# Minibinder design against bacterial Immunity protein 70

A tryptophan on a β-strand lay at the heart of the binding site on Immunity protein 70, a bacterial protein. It followed a tyrosine and a phenylalanine in the chain, forming an aromatic patch beside the target's C-terminal leucine. The starting design, a 65-residue minibinder, met this patch with the first and third of its three helices.

Target sequence: MVGLSASYFWFPVGTGNFLHAFFSTISYNLEPNGWGTKYPFLMKRLYSGNLENKFVPALLEEVKEIRNLLEAIPPSKVIWDIEDLSKQPPWGNDISPEITSLANYFANNRGEDLFELFKRAIQTAIDYDLDLKIKSL

Starting binder sequence: SASREYLEDSLEFLLEFAEEEGDTELAALARRALEALQSGNMRGFERSLREFWDRAERNRRDERR

Co-folded model of the target and the binder:
């Protein structure tokens, strides 16, 4: 189990593989020149586990742009693992008809949209002057 | 009071996680942290939450065996 953390605030994501699928899908579809070349605050700084508070506003702008661009990309373009393109999501193609693009493809086990979860974690870090982290349970 | 509500939501998730894992000691730490936060006992909150994460880390490492 992994999640986003800002001080004592916890924002649950899912399994490590699920979070990696989220990053893999973003990088494969939106970073033609390689991992973190277009979205370094998400794909490198936060991905490494810690993003200093001063960079959190830059991460917010990356996440907004990513979500907007993914709205135009069909769910069939999901990438479970960019390191092994033959891997498939555990549920295969059996997805809710309410999933209409990569922008709403990812939800945690409480049904929260992952982009909304990231937005809440980012806004909490901005509002309280906190670093943003990825942590494991 | 809004800050407390956000922290309470976080602690409620951690409690549910611990209960689903069947780890009664981990659940007790989450419950203790939540009760401390609700009563304004910030030292107890911080101590209990630190112990929660320390135990969760040990459990994660032991699962590698």
């Amino acid at each position: 189990m992994v999640g986003l953390s800002a001080s004592y605030f916890w924002f649950p994501v899912g399994t490590g593989n699920f979070l990696h699928a989220f990053f893999s899908t973003i990088s494969y579809n939106l970073e033609p020149n390689g991992w973190g070349t277009k979205y370094p605050f998400l794909m490198k700084r936060l991905y490494s586990g810690n993003l200093e508070n001063k960079f959190v506003p830059a991460l917010l702008e990356e996440v907004k742009e990513i979500r907007n661009l993914l709205e135009a990309i069909p769910p069939s373009k999901v990438i479970w693992d960019i390191e092994d393109l033959s891997k498939q999501p555990p549920w295969g193609n059996d997805i809710s008809p309410e999933i209409t693009s990569l922008a709403n493809y990812f939800a945690n086990n409480r049904g929260e949209d992952l982009f909304e979860l990231f937005k809440r974690a980012i806004q909490t870090a901005i509002d309280y002057d906190l670093d943003l982290k990825i942590k494991s349970l | 009071s809004a800050s407390r509500e956000y922290l309470e939501d976080s602690l409620e998730f951690l409690l549910e996680f611990a209960e689903e894992e069947g780890d009664t000691e981990l659940a007790a730490l989450a419950r203790r942290a939540l009760e401390a936060l609700q009563s304004g006992n910030m030292r107890g909150f911080e101590r209990s939450l630190r112990e929660f994460w320390d135990r969760a880390e040990r459990n994660r490492r032991d699962e590698r065996r």

Binder helix 1 ran along target Y8, F9 and W10, reaching target Y128 at one end and R110 at the other. Helix 3 covered target Y8, W10 and the terminal strand from K135 to L137. All structures and binding effects described here were computed, and none was measured. A script chose the replacements and applied them to the current lead, the best design at that point.

## Trial 1: E46N

Binder E46, on helix 3, lay against target Y8 and hydrogen-bonded to it. With asparagine in its place, the design scored below the starting sequence, which remained the current lead. The variant could not be placed reliably on the target. Asparagine is shorter than glutamate and uncharged, so it may have been a poorer partner for the tyrosine hydroxyl.

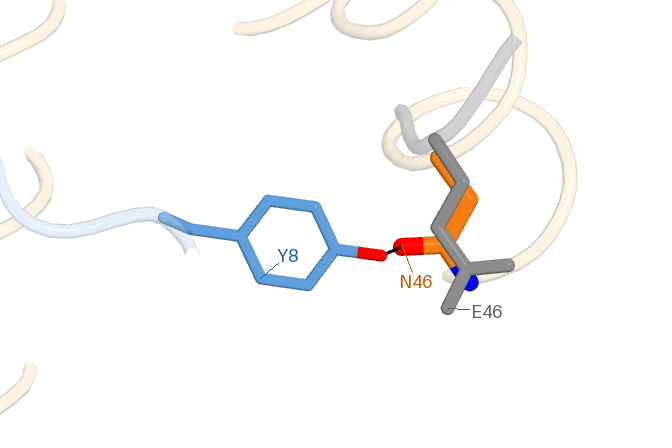
Binder E46N beside target Y8, with the old side chain in gray, the new one in orange and the target in blue. Dashes in these pictures mark polar contacts in a single prediction; some don't hold up in repeat predictions, and the text doesn't count them.

## Trial 2: S10W

Tryptophan replaced binder S10, a helix 1 residue that rested on target W10 and hydrogen-bonded to its backbone. Predicted affinity was lower, and serine stayed. No dependable model of the complex emerged. A side chain this close to the target's main chain probably had little room to grow, and the serine's hydrogen bond would also have been lost.

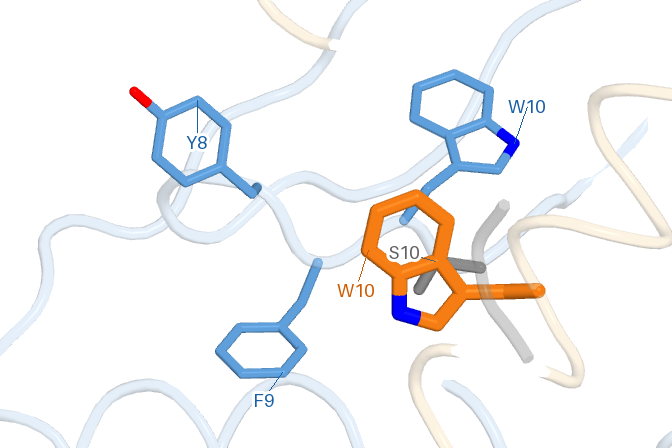
Binder S10W with target Y8, F9 and W10.

## Trial 3: L14Y

Binder L14, on helix 1, made nonpolar contact with target W10 and L137 and was changed to tyrosine. The variant was a better predicted binder and became the current lead.

Y14 kept both contacts and added a hydrogen bond to the backbone of target Y8. Elsewhere, binder F13 reached target L137 and binder W53 reached target Y8, while binder E46 stopped packing against that tyrosine. The new ring likely preserved the leucine's hydrophobic role while carrying a hydroxyl to a main-chain partner.

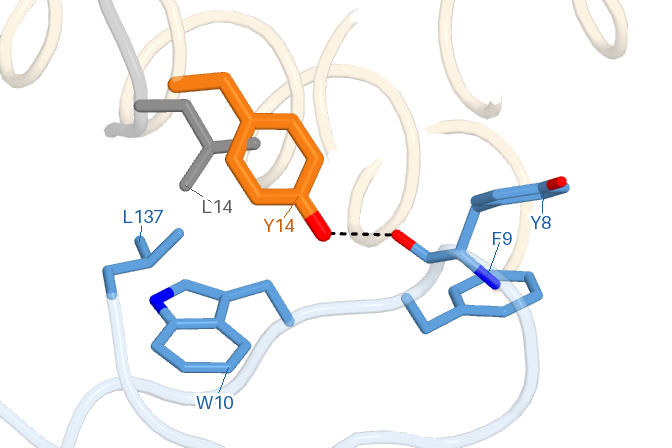
Binder L14Y among target Y8, F9, W10 and L137.

## Trial 4: F13W + F17K

Two helix 1 phenylalanines were replaced together. Binder F13 had touched target M1, W10, P12, R110 and L137, and binder F17 had leaned on target L137. The pair was predicted to diminish binding greatly and was discarded. The binding mode became uncertain. The larger indole might have crowded the site, or lysine might have put a charge against a nonpolar surface, but the trial could not separate these effects.

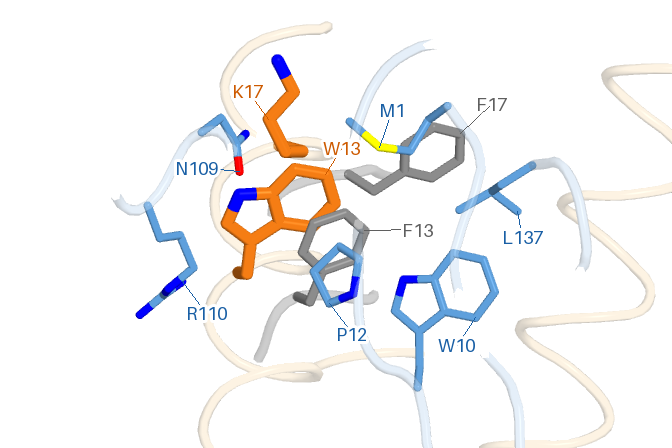
Binder F13W + F17K with target M1, W10, P12, R110 and L137.

## Trial 5: F17I

Binder F17, the neighbor of target L137, was next changed alone, to isoleucine. This design scored far below the current lead and was dropped. Its position on the target was not well defined. Since isoleucine is also nonpolar, the result suggested that the reach or flat shape of the ring mattered as well as its hydrophobicity.

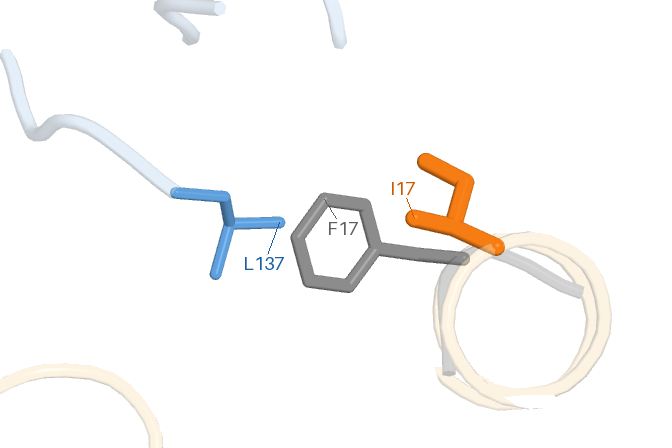
Binder F17I near target L137, with the variant superimposed on the earlier design's pose.

## Trial 6: F13V + E16W

Valine replaced binder F13, which spread over target M1, W10, P12, R110 and L137. Tryptophan replaced binder E16, a helix 1 residue with no consistent target contact in the current lead. Predicted affinity was much lower, so neither was kept. No trustworthy complex was obtained. Valine may have been too short to cover the same surface, although the bulky tryptophan or the loss of a negative charge near target R110 could also have contributed.

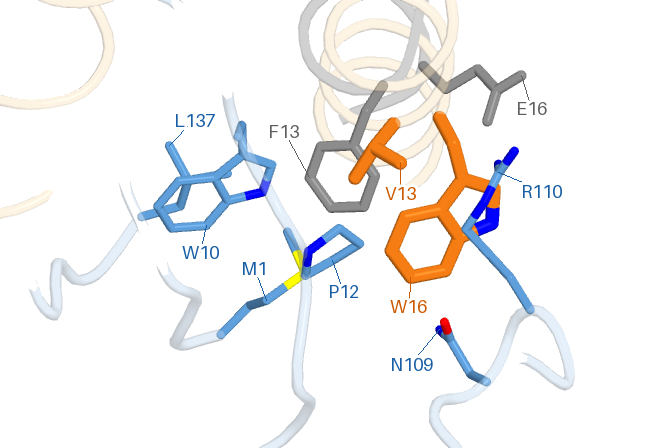
Binder F13V + E16W with target M1, W10, P12, R110 and L137.

## Trial 7: Y6Q + F52V

Binder Y6, on helix 1, lay against target F9 and R120, while binder F52, on helix 3, only grazed target L137. Changing them to glutamine and valine gave a far poorer predicted binder, and the current lead stood. The variant had no clear placement. Losing both rings plausibly removed nonpolar surface from the interface or the binder's core, with neither replacement singled out.

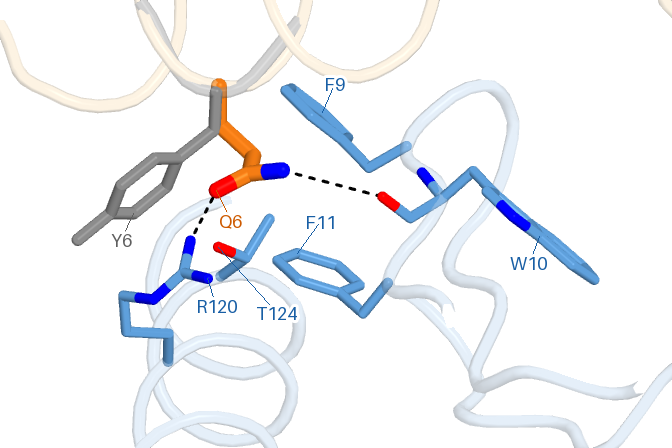
Binder Y6Q with target F9, F11, R120 and T124.

## Trial 8: S3I

Near the start of helix 1, binder S3 touched target Y128 and formed a hydrogen bond with it. Isoleucine there was predicted to diminish binding and was not adopted. I3 still met target Y128, but without the hydrogen bond. Binder S10 lost contact with target F9, and at target Y8, binder E46 returned as binder W53 withdrew. A small hydroxyl-bearing residue seemed to suit this spot better than a branched hydrocarbon.

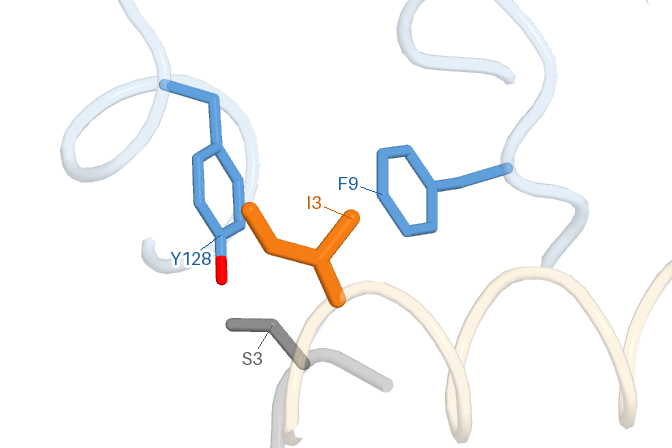
Binder S3I beside target F9 and Y128.

## Trial 9: R50W

Binder R50, on helix 3, made only glancing contact with target Y8 before it was exchanged for tryptophan. The variant scored below the current lead and was set aside. W50 found no lasting partner, and target Y8 again gained binder E46 while losing binder W53. The large ring apparently added nothing to the interface and may have shifted how the helix sat.

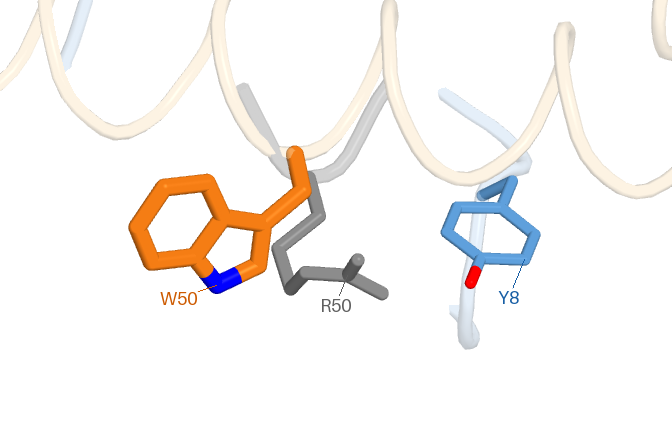
Binder R50W near target Y8.

## Trial 10: A30V

Valine replaced binder A30, which sat on helix 2, away from the target. Predicted affinity was higher, and the current lead now carried L14Y + A30V. V30 made no sustained target contact either, although binder E46 regained its packing against target Y8. The contacts did not clearly explain the gain; an indirect effect on the helical bundle was one possibility.

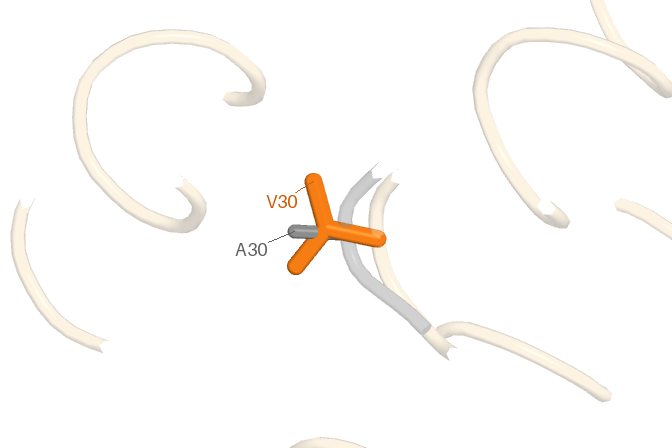
Binder A30V, with no target residue close enough to be drawn.

## Trial 11: F17V

Binder F17, still resting on target L137, was changed to valine. The result was a much poorer predicted binder, so phenylalanine remained. The complex could not be modelled with confidence. Like isoleucine, valine is β-branched and smaller than phenylalanine, and it probably could not fill the space beside the target leucine.

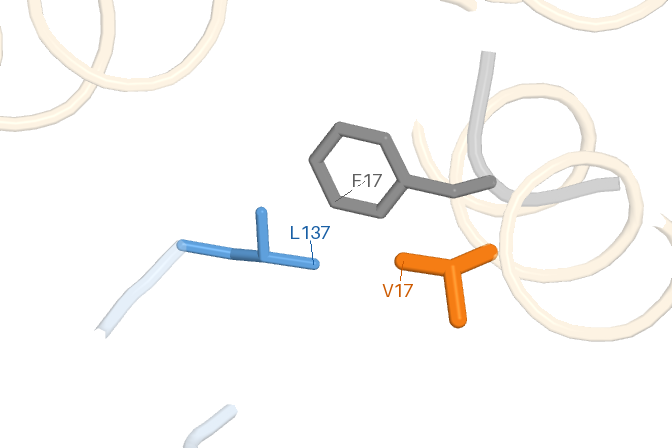
Binder F17V beside target L137.

## Trial 12: L7I

On helix 1, binder L7 contacted target F9 and was replaced by its isomer, isoleucine. The design scored far below the current lead and was rejected. I7 touched both Y8 and F9 of the target, so the contacts did not account for the drop. Moving the branch closer to the backbone may have strained local packing or made the helix less favorable.

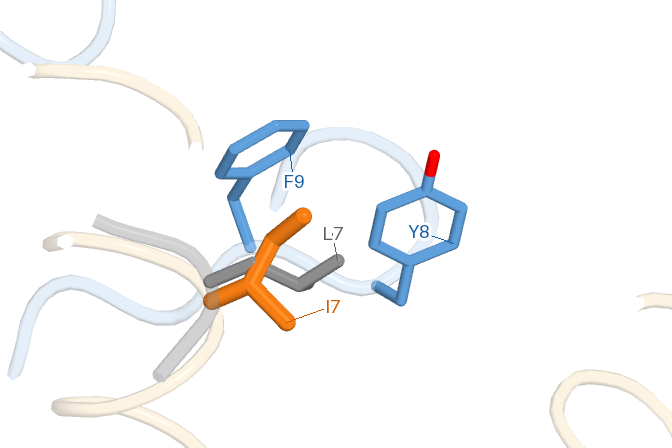
Binder L7I with target Y8 and F9.

## Trial 13: S3I

Isoleucine was tried again at binder S3, the hydrogen-bond partner of target Y128, now with A30V present. Predicted affinity was lower, and serine was retained. I3 lay against target F9 and Y128 with no hydrogen bond. Binder F45 gained target Y8, but binder Y6 lost target R120 and binder F13 lost target M1. As in trial 8, nonpolar bulk appeared to be a poor exchange for the small polar side chain.

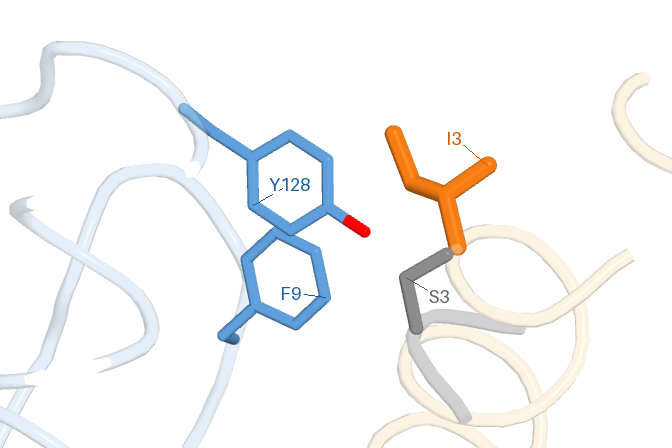
Binder S3I with target F9 and Y128.

## Trial 14: F13Q + F45Y

Glutamine replaced binder F13, then in contact with target M1, W10, P12 and L137. Tyrosine replaced binder F45, a helix 3 residue that just brushed target Y8. Together they were predicted to diminish binding sharply, and both were dropped.

Q13 touched target P12 and R110, hydrogen-bonding to the latter, but gave up target M1, W10 and L137. Y45 stayed marginal, and binder R60 picked up target L137. The new hydrogen bond probably did not repay the lost nonpolar contact, though a cost from F45Y could not be excluded.

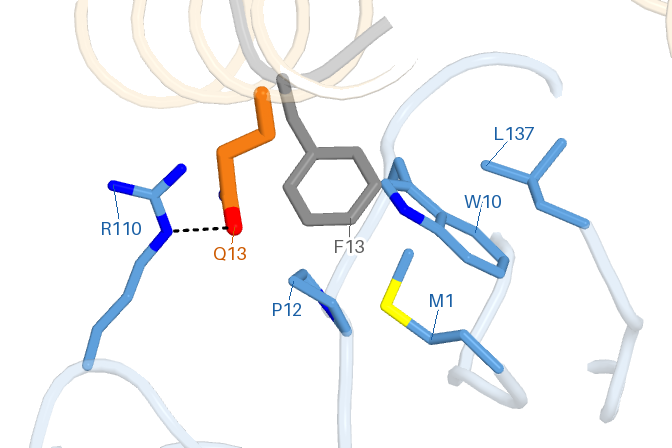
Binder F13Q with target M1, W10, P12, R110 and L137.

## Trial 15: W53E

Binder W53, on helix 3, spanned target Y8, W10, K135 and L137. With glutamate there, predicted affinity was far lower, and the tryptophan stayed. No reliable bound arrangement was found. Glutamate could in principle pair with target K135, but it likely could not replace a broad ring over a largely hydrophobic surface.

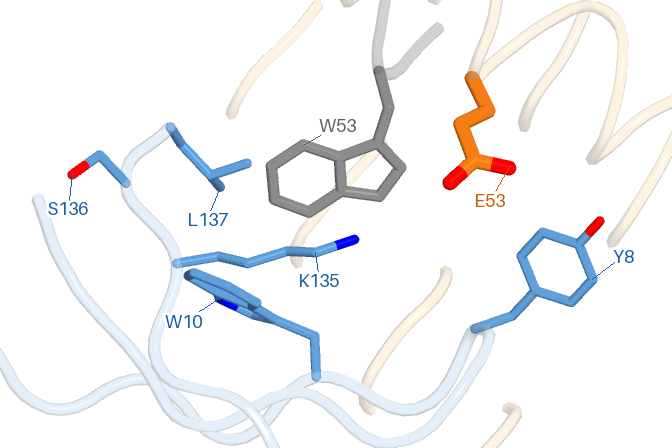
Binder W53E among target Y8, W10, K135, S136 and L137.

## Trial 16: Y6M + L11S

Methionine replaced binder Y6, which touched target F9 and R120, and serine replaced binder L11, a helix 1 residue with no regular target contact. The variant scored far above the current lead and took its place, carrying both replacements forward.

M6 kept target F9 and exchanged R120 for target F11 and T124, while S11 stayed off the interface. Binder F45 also gained target Y8, and binder R60 gained target L137. Flexible methionine may have fitted against the target phenylalanines better than a rigid ring, but L11S could have altered how the helices packed, so the credit belonged to the pair.

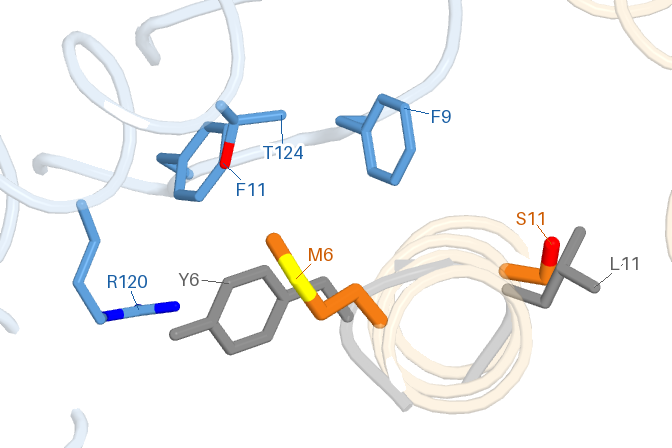
Binder Y6M + L11S with target F9, F11, R120 and T124.

## Trial 17: F13M

Binder F13, lying over target M1, W10, P12 and L137, was changed alone to methionine. The replacement was predicted to boost binding and joined the current lead. M13 held on to target W10 and P12, let go of M1 and L137, and added target R110. Its long, pliable, nonpolar chain perhaps followed this surface more closely. That reading also fitted the results with bulky tryptophan, short valine and polar glutamine, although each of those came with a second replacement.

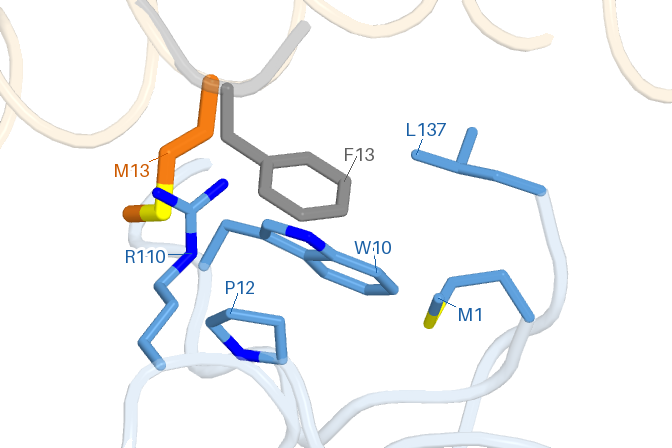
Binder F13M with target M1, W10, P12, R110 and L137.

## Trial 18: E16D + L49M

Binder E16, which formed a salt bridge with target R110 in the current lead, became aspartate. Binder L49, set against target Y8 from helix 3, became methionine. Predicted affinity was essentially unchanged, and the current lead was kept. The shorter D16 scarcely reached target R110, while M49 preserved the contact with target Y8. Either the salt bridge contributed little or the two replacements offset each other.

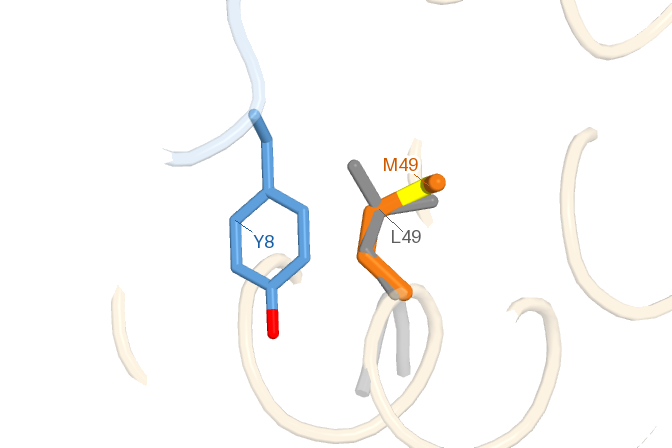
Binder L49M beside target Y8.

## Trial 19: F17L

Leucine replaced binder F17 at its contact with target L137. This was a far poorer predicted binder and was not kept. L17 still touched target L137, but binder W53 lost target S136. Leucine favors helices and lacks a β-branch, so branching alone could not explain the losses at this position. The size and shape of the aromatic ring were the likelier common factor.

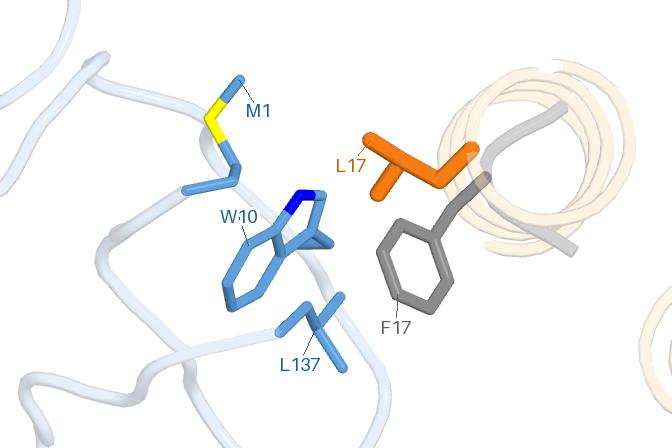
Binder F17L with target M1, W10 and L137.

## The final design

The best design came from trial 17 and carried Y6M + L11S + F13M + L14Y + A30V. It was a far better predicted binder than the starting design, and its interface was modelled with confidence.

Final binder sequence: SASREMLEDSSEMYLEFAEEEGDTELAALVRRALEALQSGNMRGFERSLREFWDRAERNRRDERR

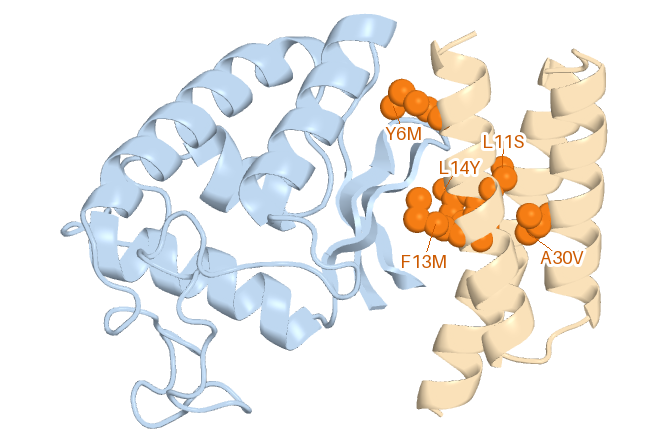
The whole final complex, with the target in pale blue, the binder in pale orange and the side chains that differ from the start as orange spheres.

## What the predictions favored

The predictions favored closely fitted nonpolar side chains over the target's aromatic patch and terminal leucine. On binder helix 1, these were leucine at position 7 against target Y8 and F9, methionine at 13 against target W10 and P12, and phenylalanine at 17 against target L137. Methionine at 6, facing target F9, F11 and T124, was favored together with serine at 11. On helix 3, tryptophan at 53 bridged the aromatic patch and the terminal strand. Valine at 30 helped from outside the interface.

Polar groups appeared most useful where they accompanied this packing. Binder S10 and Y14 hydrogen-bonded to the backbone of target W10 and Y8, respectively. Serine was preferred to isoleucine at binder position 3 and glutamate to asparagine at 46, although neither kept its hydrogen bond in the final model. Binder E16 paired with target R110 and binder R60 bonded to the backbone of target S136, but neither was tested alone.

The predictions argued against bulk at binder positions 3, 10 and 50, isoleucine at 7, smaller aliphatic residues at 17 and an acid at 53. Less directly, paired replacements counted against tryptophan, valine or glutamine at 13 and glutamine at 6. Even L7I and F17L carried large predicted costs, suggesting that this surface rewarded a side chain's shape as well as its hydrophobicity.